The target is a CMP/dCMP-type deaminase domain-containing protein from Caudoviricetes, the tailed bacteriophages. Its binding site spans helices and neighboring loops, with a mix of acidic, polar and aromatic side chains.

Target sequence: MRCDLKELPLALDQAEHIMASVFTLAASSKSKRRATAALLIHFHNGFPTIVSSGVNGTEPGTSNVMENDDLTLSLNTVIHAEENCLNRMEEYSLWANEEDILFCTDSPCPNCLAYLECEGVKTVVYAREYRLTDHLDASDIKMFCLDMKSVEHRMLRGIERMNEVIATTPASE

Starting sequence of the 78-residue minibinder: MKERILSFAYRESKKLGFKVIFAFYWEKTEIIRVKVQDKNGKPLAVKVSRDGKFKISSKTPSFVELLKRLLQFFKDNN

Co-folded model of the target and the binder:
């Protein structure tokens, strides 16, 4: 269900900073078509902790087991960032809390939405809408779309602040 | 164990009337994930660890029965 940003359960600037980090992670993707990424975030007294992460890509080793018995299915050669994020949790025996928030570059596709529902994710934040959006409104998961220009501003301002700190920090004290 | 639990998951899902999309088993953490479609084509998923933790996307009786069979498999093959 797509929600108004007024209902966002965290400060808007914090969400924009986290999303800026997700886009930076997406740049590491080997995908030739579209780089996407996801972070699952847990908040302790307002401080974000990364529970899991994922980028889109090809992961052939995770699919070889599906050739058993009569129910073998063709595997998708591209794994979405949300799916990789959730799969990594299983590799480390991690489980999502209902309070955790998934941040992803793009709105979840229908298949990724089903995985998020299974994991018990209640809140998703994204910055780019995937073409298919009807499924987003039918889900009980609360969906928040950030303004992409605001996210870009946070990235640029972060670089500027780093340069300011380096130039003005006293050598002693 | 991997081949046995995956074969079991496929057979029991089929017996319960589900179309299996895929199943995967993490040997290191002993977690199985099963994704199916129900009779209406709706995607459903369940994951279960050997120690009894689980997540399930639907509480319909037939899908809960799949969960119970997966939990019992871990107990029977300990």
């Amino acid at each position: 269900m797509r929600c108004d940003l007024k209902e966002l359960p965290l400060a808007l600037d914090q969400a924009e900073h986290i999303m800026a980090s997700v886009f930076t992670l997406a740049a590491s993707s080997k995908s030739k078509r579209r780089a996407t990424a996801a972070l699952l975030i847990h908040f302790h007294n307002g401080f974000p902790t990364i529970v899991s992460s994922g980028v889109n890509g090809t992961e052939p080793g995770t699919s070889n087991v599906m050739e058993n018995d009569d129910l073998t299915l063709s595997l998708n050669t591209v794994i979405h960032a949300e799916e990789n994020c959730l799969n990594r949790m299983e590799e480390y025996s991690l489980w999502a809390n209902e309070e955790d928030i998934l941040f992803c570059t793009d709105s979840p596709c229908p298949n990724c939405l089903a995985y998020l529902e299974c994991e018990g994710v209640k809140t998703v934040v994204y910055a780019r809408e995937y073409r298919l959006t009807d499924h987003l409104d039918a889900s009980d998961i609360k969906m928040f779309c950030l303004d992409m220009k605001s996210v870009e501003h946070r990235m640029l301002r972060g670089i500027e602040r780093m340069n300011e700190v380096i130039a003005t920090t006293p050598a002693s004290e | 164990m991997k081949e046995r639990i995956l074969s079991f998951a496929y057979r029991e899902s089929k017996k319960l009337g589900f179309k299996v999309i895929f199943a995967f088993y993490w040997e290191k953490t002993e977690i199985i994930r099963v994704k199916v479609q129900d009779k209406n084509g709706k995607p459903l998923a369940v994951k279960v660890s050997r120690d009894g933790k689980f997540k399930i996307s639907s509480k319909t009786p037939s899908f809960v029965e799949l969960l119970k069979r997966l939990l019992q498999f871990f107990k029977d093959n300990n």

All structures and outcomes here are computed predictions, plausible but untested by experiment. Each round makes a mutation in the current lead, which at first is the starting design.

Round 1 tries F24I in the binder's first strand, where F24 rests against target T62. The variant's interface is predicted to bind worse. No reliable bound arrangement emerges, so the cause is uncertain, but a short, branched side chain may fail to reach the target loop.

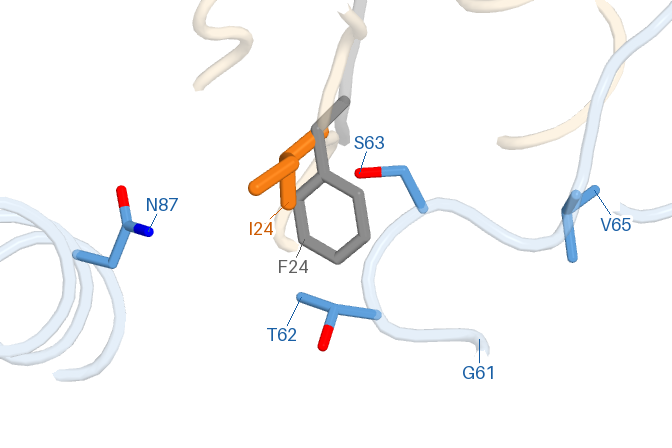
F24I, with the old side chain in gray, the new one in orange, and target G61, T62, S63, V65 and N87 in blue. Here and below, any dashes link polar atoms that lie close in one sampled model; only those that persist from model to model count as bonds in the text.

Round 2 makes K53F in the fourth strand, where the lysine lies against target W95. With K53F in place, the binder is expected to underperform the current lead. Its placement is too uncertain to assign contacts. An aromatic ring next to tryptophan apparently does not make up for losing the flexible, charged lysine.

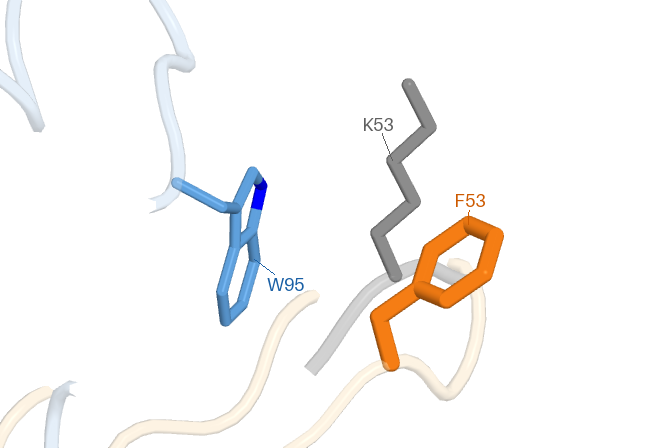
K53F beside target W95.

Round 3 replaces the same lysine on target W95 with a neutral, polar residue, K53Q. In the model, this renders the binder less sticky toward the target. There is again no dependable structure to inspect, though the result suggests that polarity alone is not enough here.

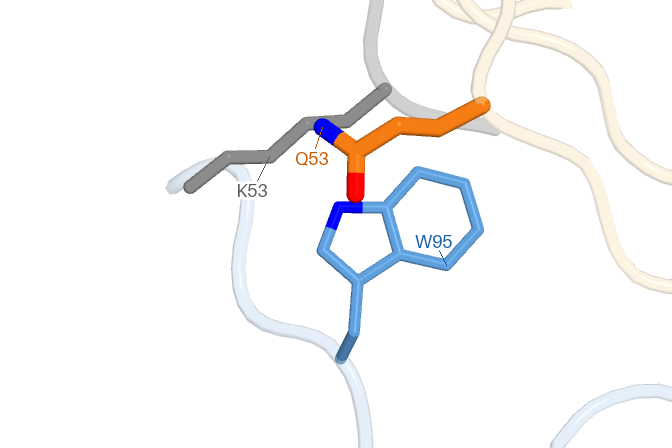
K53Q beside target W95.

Round 4 tests K53I, offering target W95 a branched hydrocarbon in place of the lysine. The predicted result is a large setback. The new contacts cannot be established, but isoleucine has neither the reach nor the charge of lysine, and both may matter.

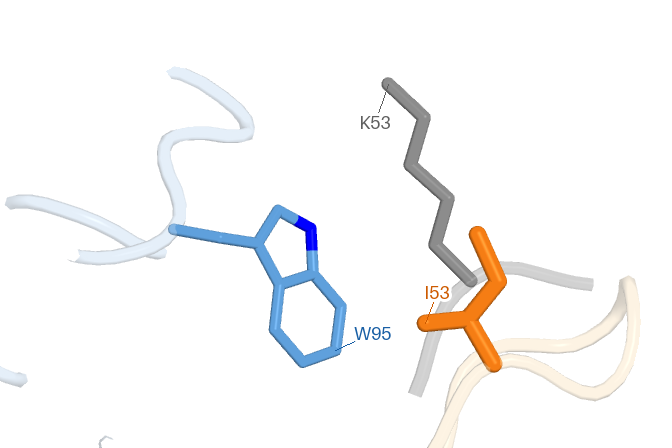
K53I beside target W95.

Round 5 moves one position along to F54W, where the phenylalanine only grazes target W95. The variant is predicted to bind the target about as well as the current lead. The tryptophan is just as peripheral, which may explain the tie, although binder P43 loses contact with target A114. The mutation is not kept.

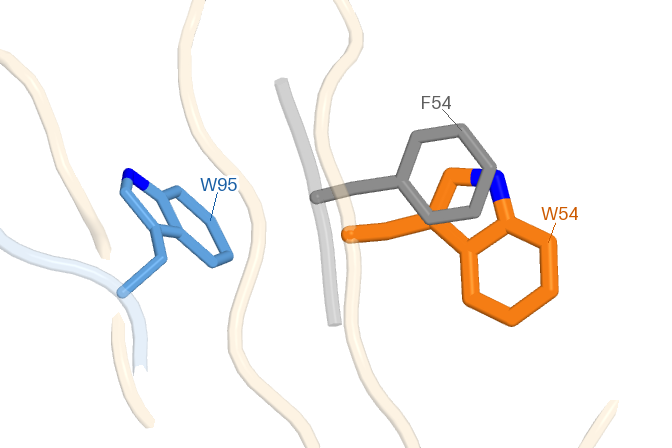
F54W near target W95.

Round 6 introduces K47R in the third strand. The lysine sits against target E90 and W95 and forms salt bridges with E90 and E119. The variant loses a great deal of predicted affinity. The model cannot place it with confidence. Since the charge is preserved, the trouble may be fitting arginine's broad head group among these neighbors.

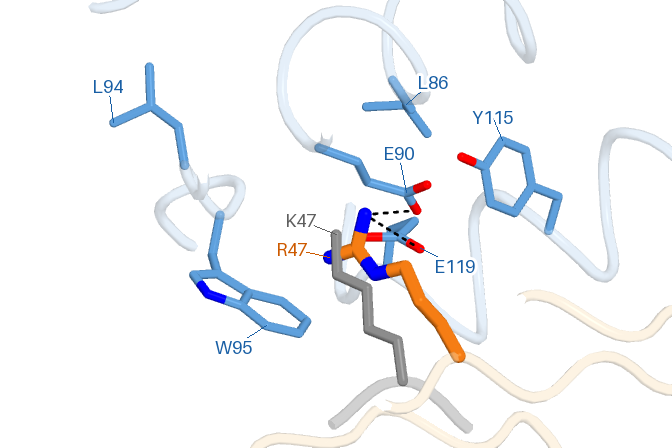
K47R among target L86, E90, L94, W95, Y115 and E119.

Round 7 tries K53G, removing the side chain that meets target W95. The resulting interface is computed to bind far worse. No trustworthy pose is available, but glycine presumably gives up both contact and charge, and it may loosen the strand. The starting design remains the current lead.

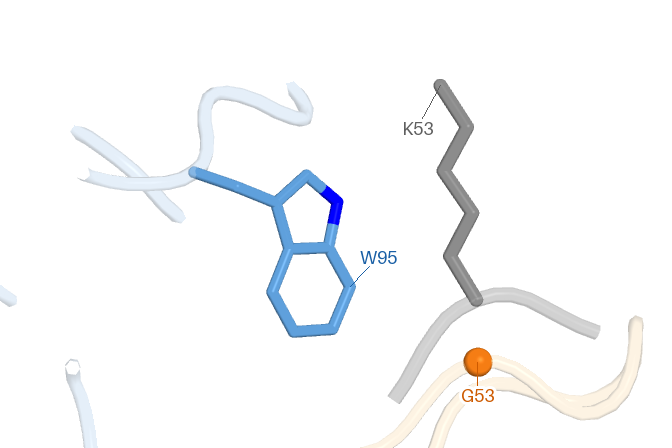
K53G beside target W95.

Round 8 makes F24R, replacing the ring that touches target T62. With F24R in place, the binder is predicted to outbind the current lead. R24 forms a salt bridge with target E59, and the binder shifts. Its K35 gains a hydrogen bond to target Y115, while its W26 loses a hydrogen bond to target E90, its R33 loses packing against E90, and its P43 leaves target A114. A long, positive side chain seems to suit this acidic neighborhood better than phenylalanine or isoleucine. F24R is carried forward.

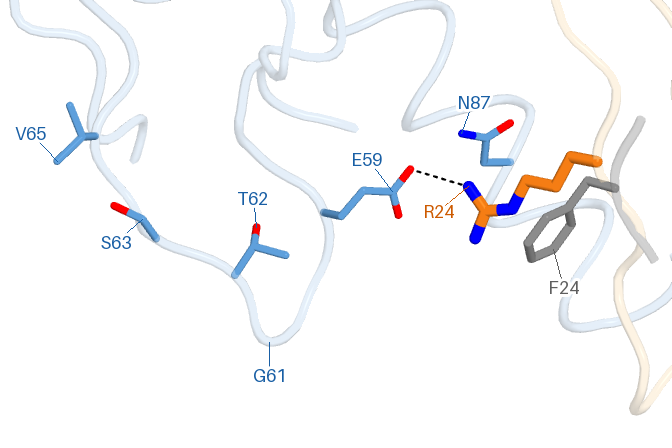
F24R with target E59, G61, T62, S63, V65 and N87.

Round 9 reverses a charge in the second strand with R33E. The arginine has a salt bridge to target E90, a hydrogen bond to N87 and contact with Y115. The mutation renders the modelled binder far less sticky. Its bound position is unresolved, but a glutamate facing target E90 and nearby E83 would probably be repelled.

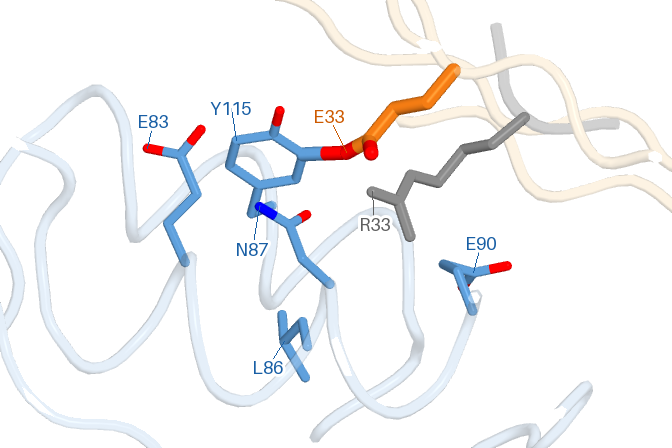
R33E with target E83, L86, N87, E90 and Y115.

Round 10 tests K53R at the lysine lying against target W95. The prediction is an improvement. R53 keeps that contact and adds a hydrogen bond to target S93, while binder Y10 and F22 pick up contacts with target L71 and M66, respectively. Of the replacements tried here, only arginine is long and positive like lysine, which likely accounts for the pattern. K53R joins the current lead.

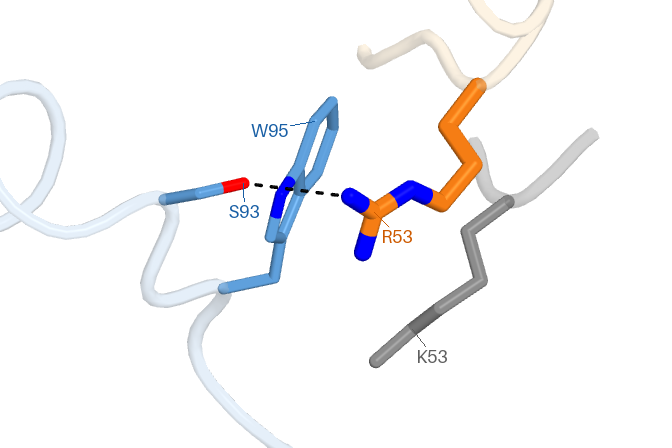
K53R with target S93 and W95.

Round 11 applies F54W to the F24R+K53R design, in which F54 only brushes target W95. The variant is predicted to bind the target better. W54 itself still hardly meets W95. Elsewhere, binder K55 gains a salt bridge to target E119, and binder F22 loses contact with target M66. The direct contacts do not explain the gain, and the tie in round 5 suggests an indirect effect that depends on the surrounding sequence. F54W is kept.

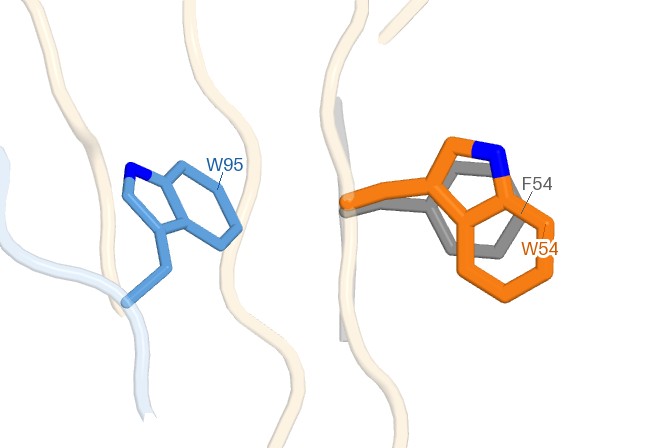
F54W near target W95.

Round 12 tries R24Y. In the current lead, R24 makes only a glancing contact with target N87. The variant loses predicted affinity. Y24 lies against target N64 and hydrogen-bonds to it, so the contacts alone do not account for the loss. Arginine's charge may help near this acidic surface even without a lasting salt bridge, and R24 stays.

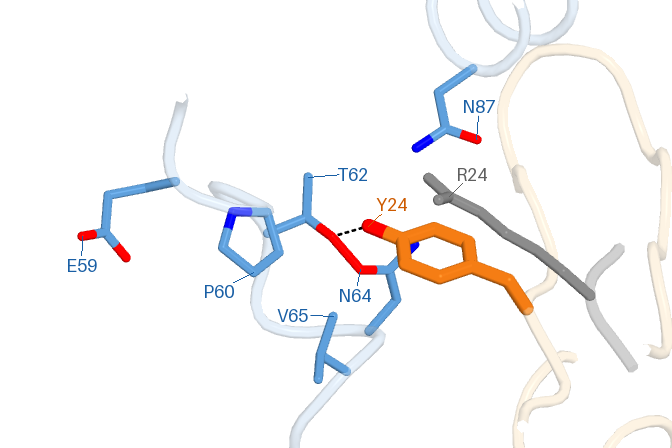
R24Y with target E59, P60, T62, N64, V65 and N87.

Round 13 makes K35L in the second strand, where the lysine touches target N111 and Y115 and hydrogen-bonds to the latter. The new interface is predicted to bind better. Leucine keeps both neighbors without the hydrogen bond, while binder R33 gains a salt bridge to target E83 and binder A45 meets target A114. Nonpolar packing probably matters more here than the polar bond, and leucine avoids the cost of partly burying a charge. K35L is carried forward.

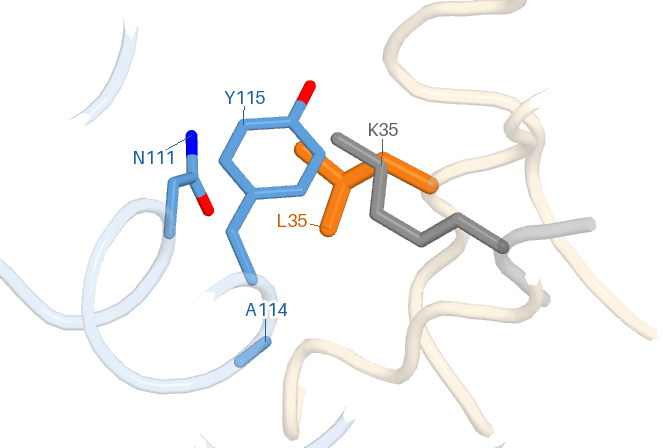
K35L with target N111, A114 and Y115.

Round 14 introduces K55R in the fourth strand. The lysine lies along target W95, C118 and E119 and hydrogen-bonds to the backbone of A96 and E119. With K55R in place, the binder is expected to roughly match the current lead. Arginine retains the backbone bonds and trades packing against E119 for a salt bridge with it, apparently an even exchange. K55 stays.

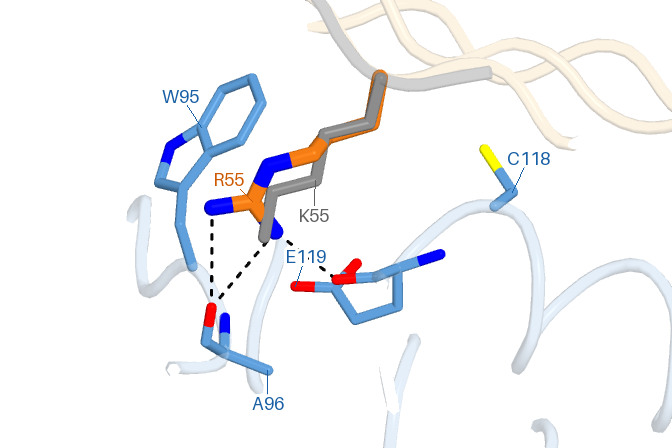
K55R with target W95, A96, C118 and E119.

Round 15 tests R33V, removing an arginine that forms salt bridges with target E83 and E90, hydrogen-bonds to N87 and touches Y115. In the model, this leaves the binder about as sticky as before. V33 rests against E90 and Y115. Binder R24 now pairs with target E83, and binder K47 bonds to the backbone of target L94. Meanwhile, binder L35 and A45 lose contact with target Y115, and A45 also leaves target A114. The new interactions may offset those lost, and the mutation is not kept.

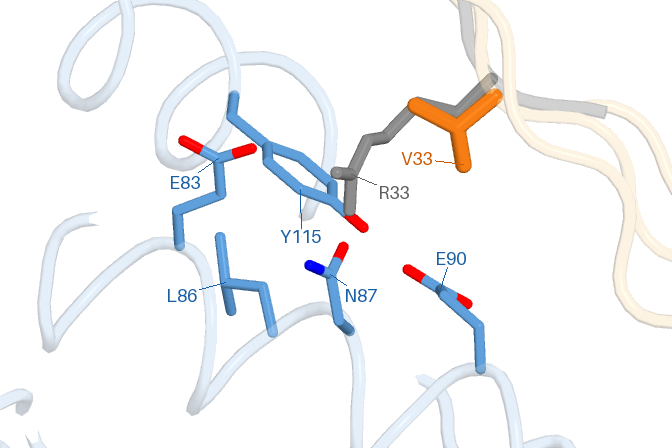
R33V with target E83, L86, N87, E90 and Y115.

The best design overall is F24R+K35L+K53R+F54W. It is predicted to bind far better than the start, and its interface is modelled with confidence.

Final sequence: MKERILSFAYRESKKLGFKVIFARYWEKTEIIRVLVQDKNGKPLAVKVSRDGRWKISSKTPSFVELLKRLLQFFKDNN

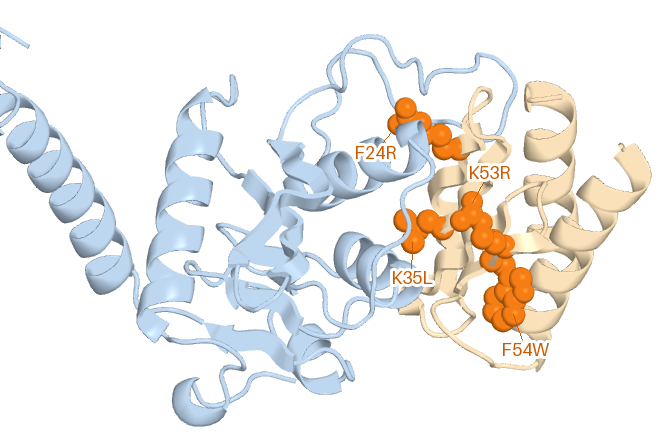
The final complex, with the target in pale blue, the binder in pale orange and the side chains that differ from the start as orange spheres.

The predictions favor a binder whose strands present long, positive side chains to the target's glutamates and to W95. Binder K47 bridges target E90 and E119, and lysine is strongly preferred to arginine there. Binder position 53, on target W95, does best with arginine, followed by lysine, while position 55 bonds to the target backbone with either. Arginine is also the favored residue at binder position 24.

Nonpolar contacts complete the modelled interface. Leucine suits binder position 35 against target Y115, and tryptophan at 54 helps once R24 and R53 are present. Binder W26, T29 and I31 cover the region around target E90, and binder A45 meets target A114, Y115 and C118, though none of these binder positions is varied. Binder position 33 accepts arginine or valine. The predictions argue against glutamate at 33, isoleucine or tyrosine at 24, and uncharged residues at 53, especially isoleucine and glycine.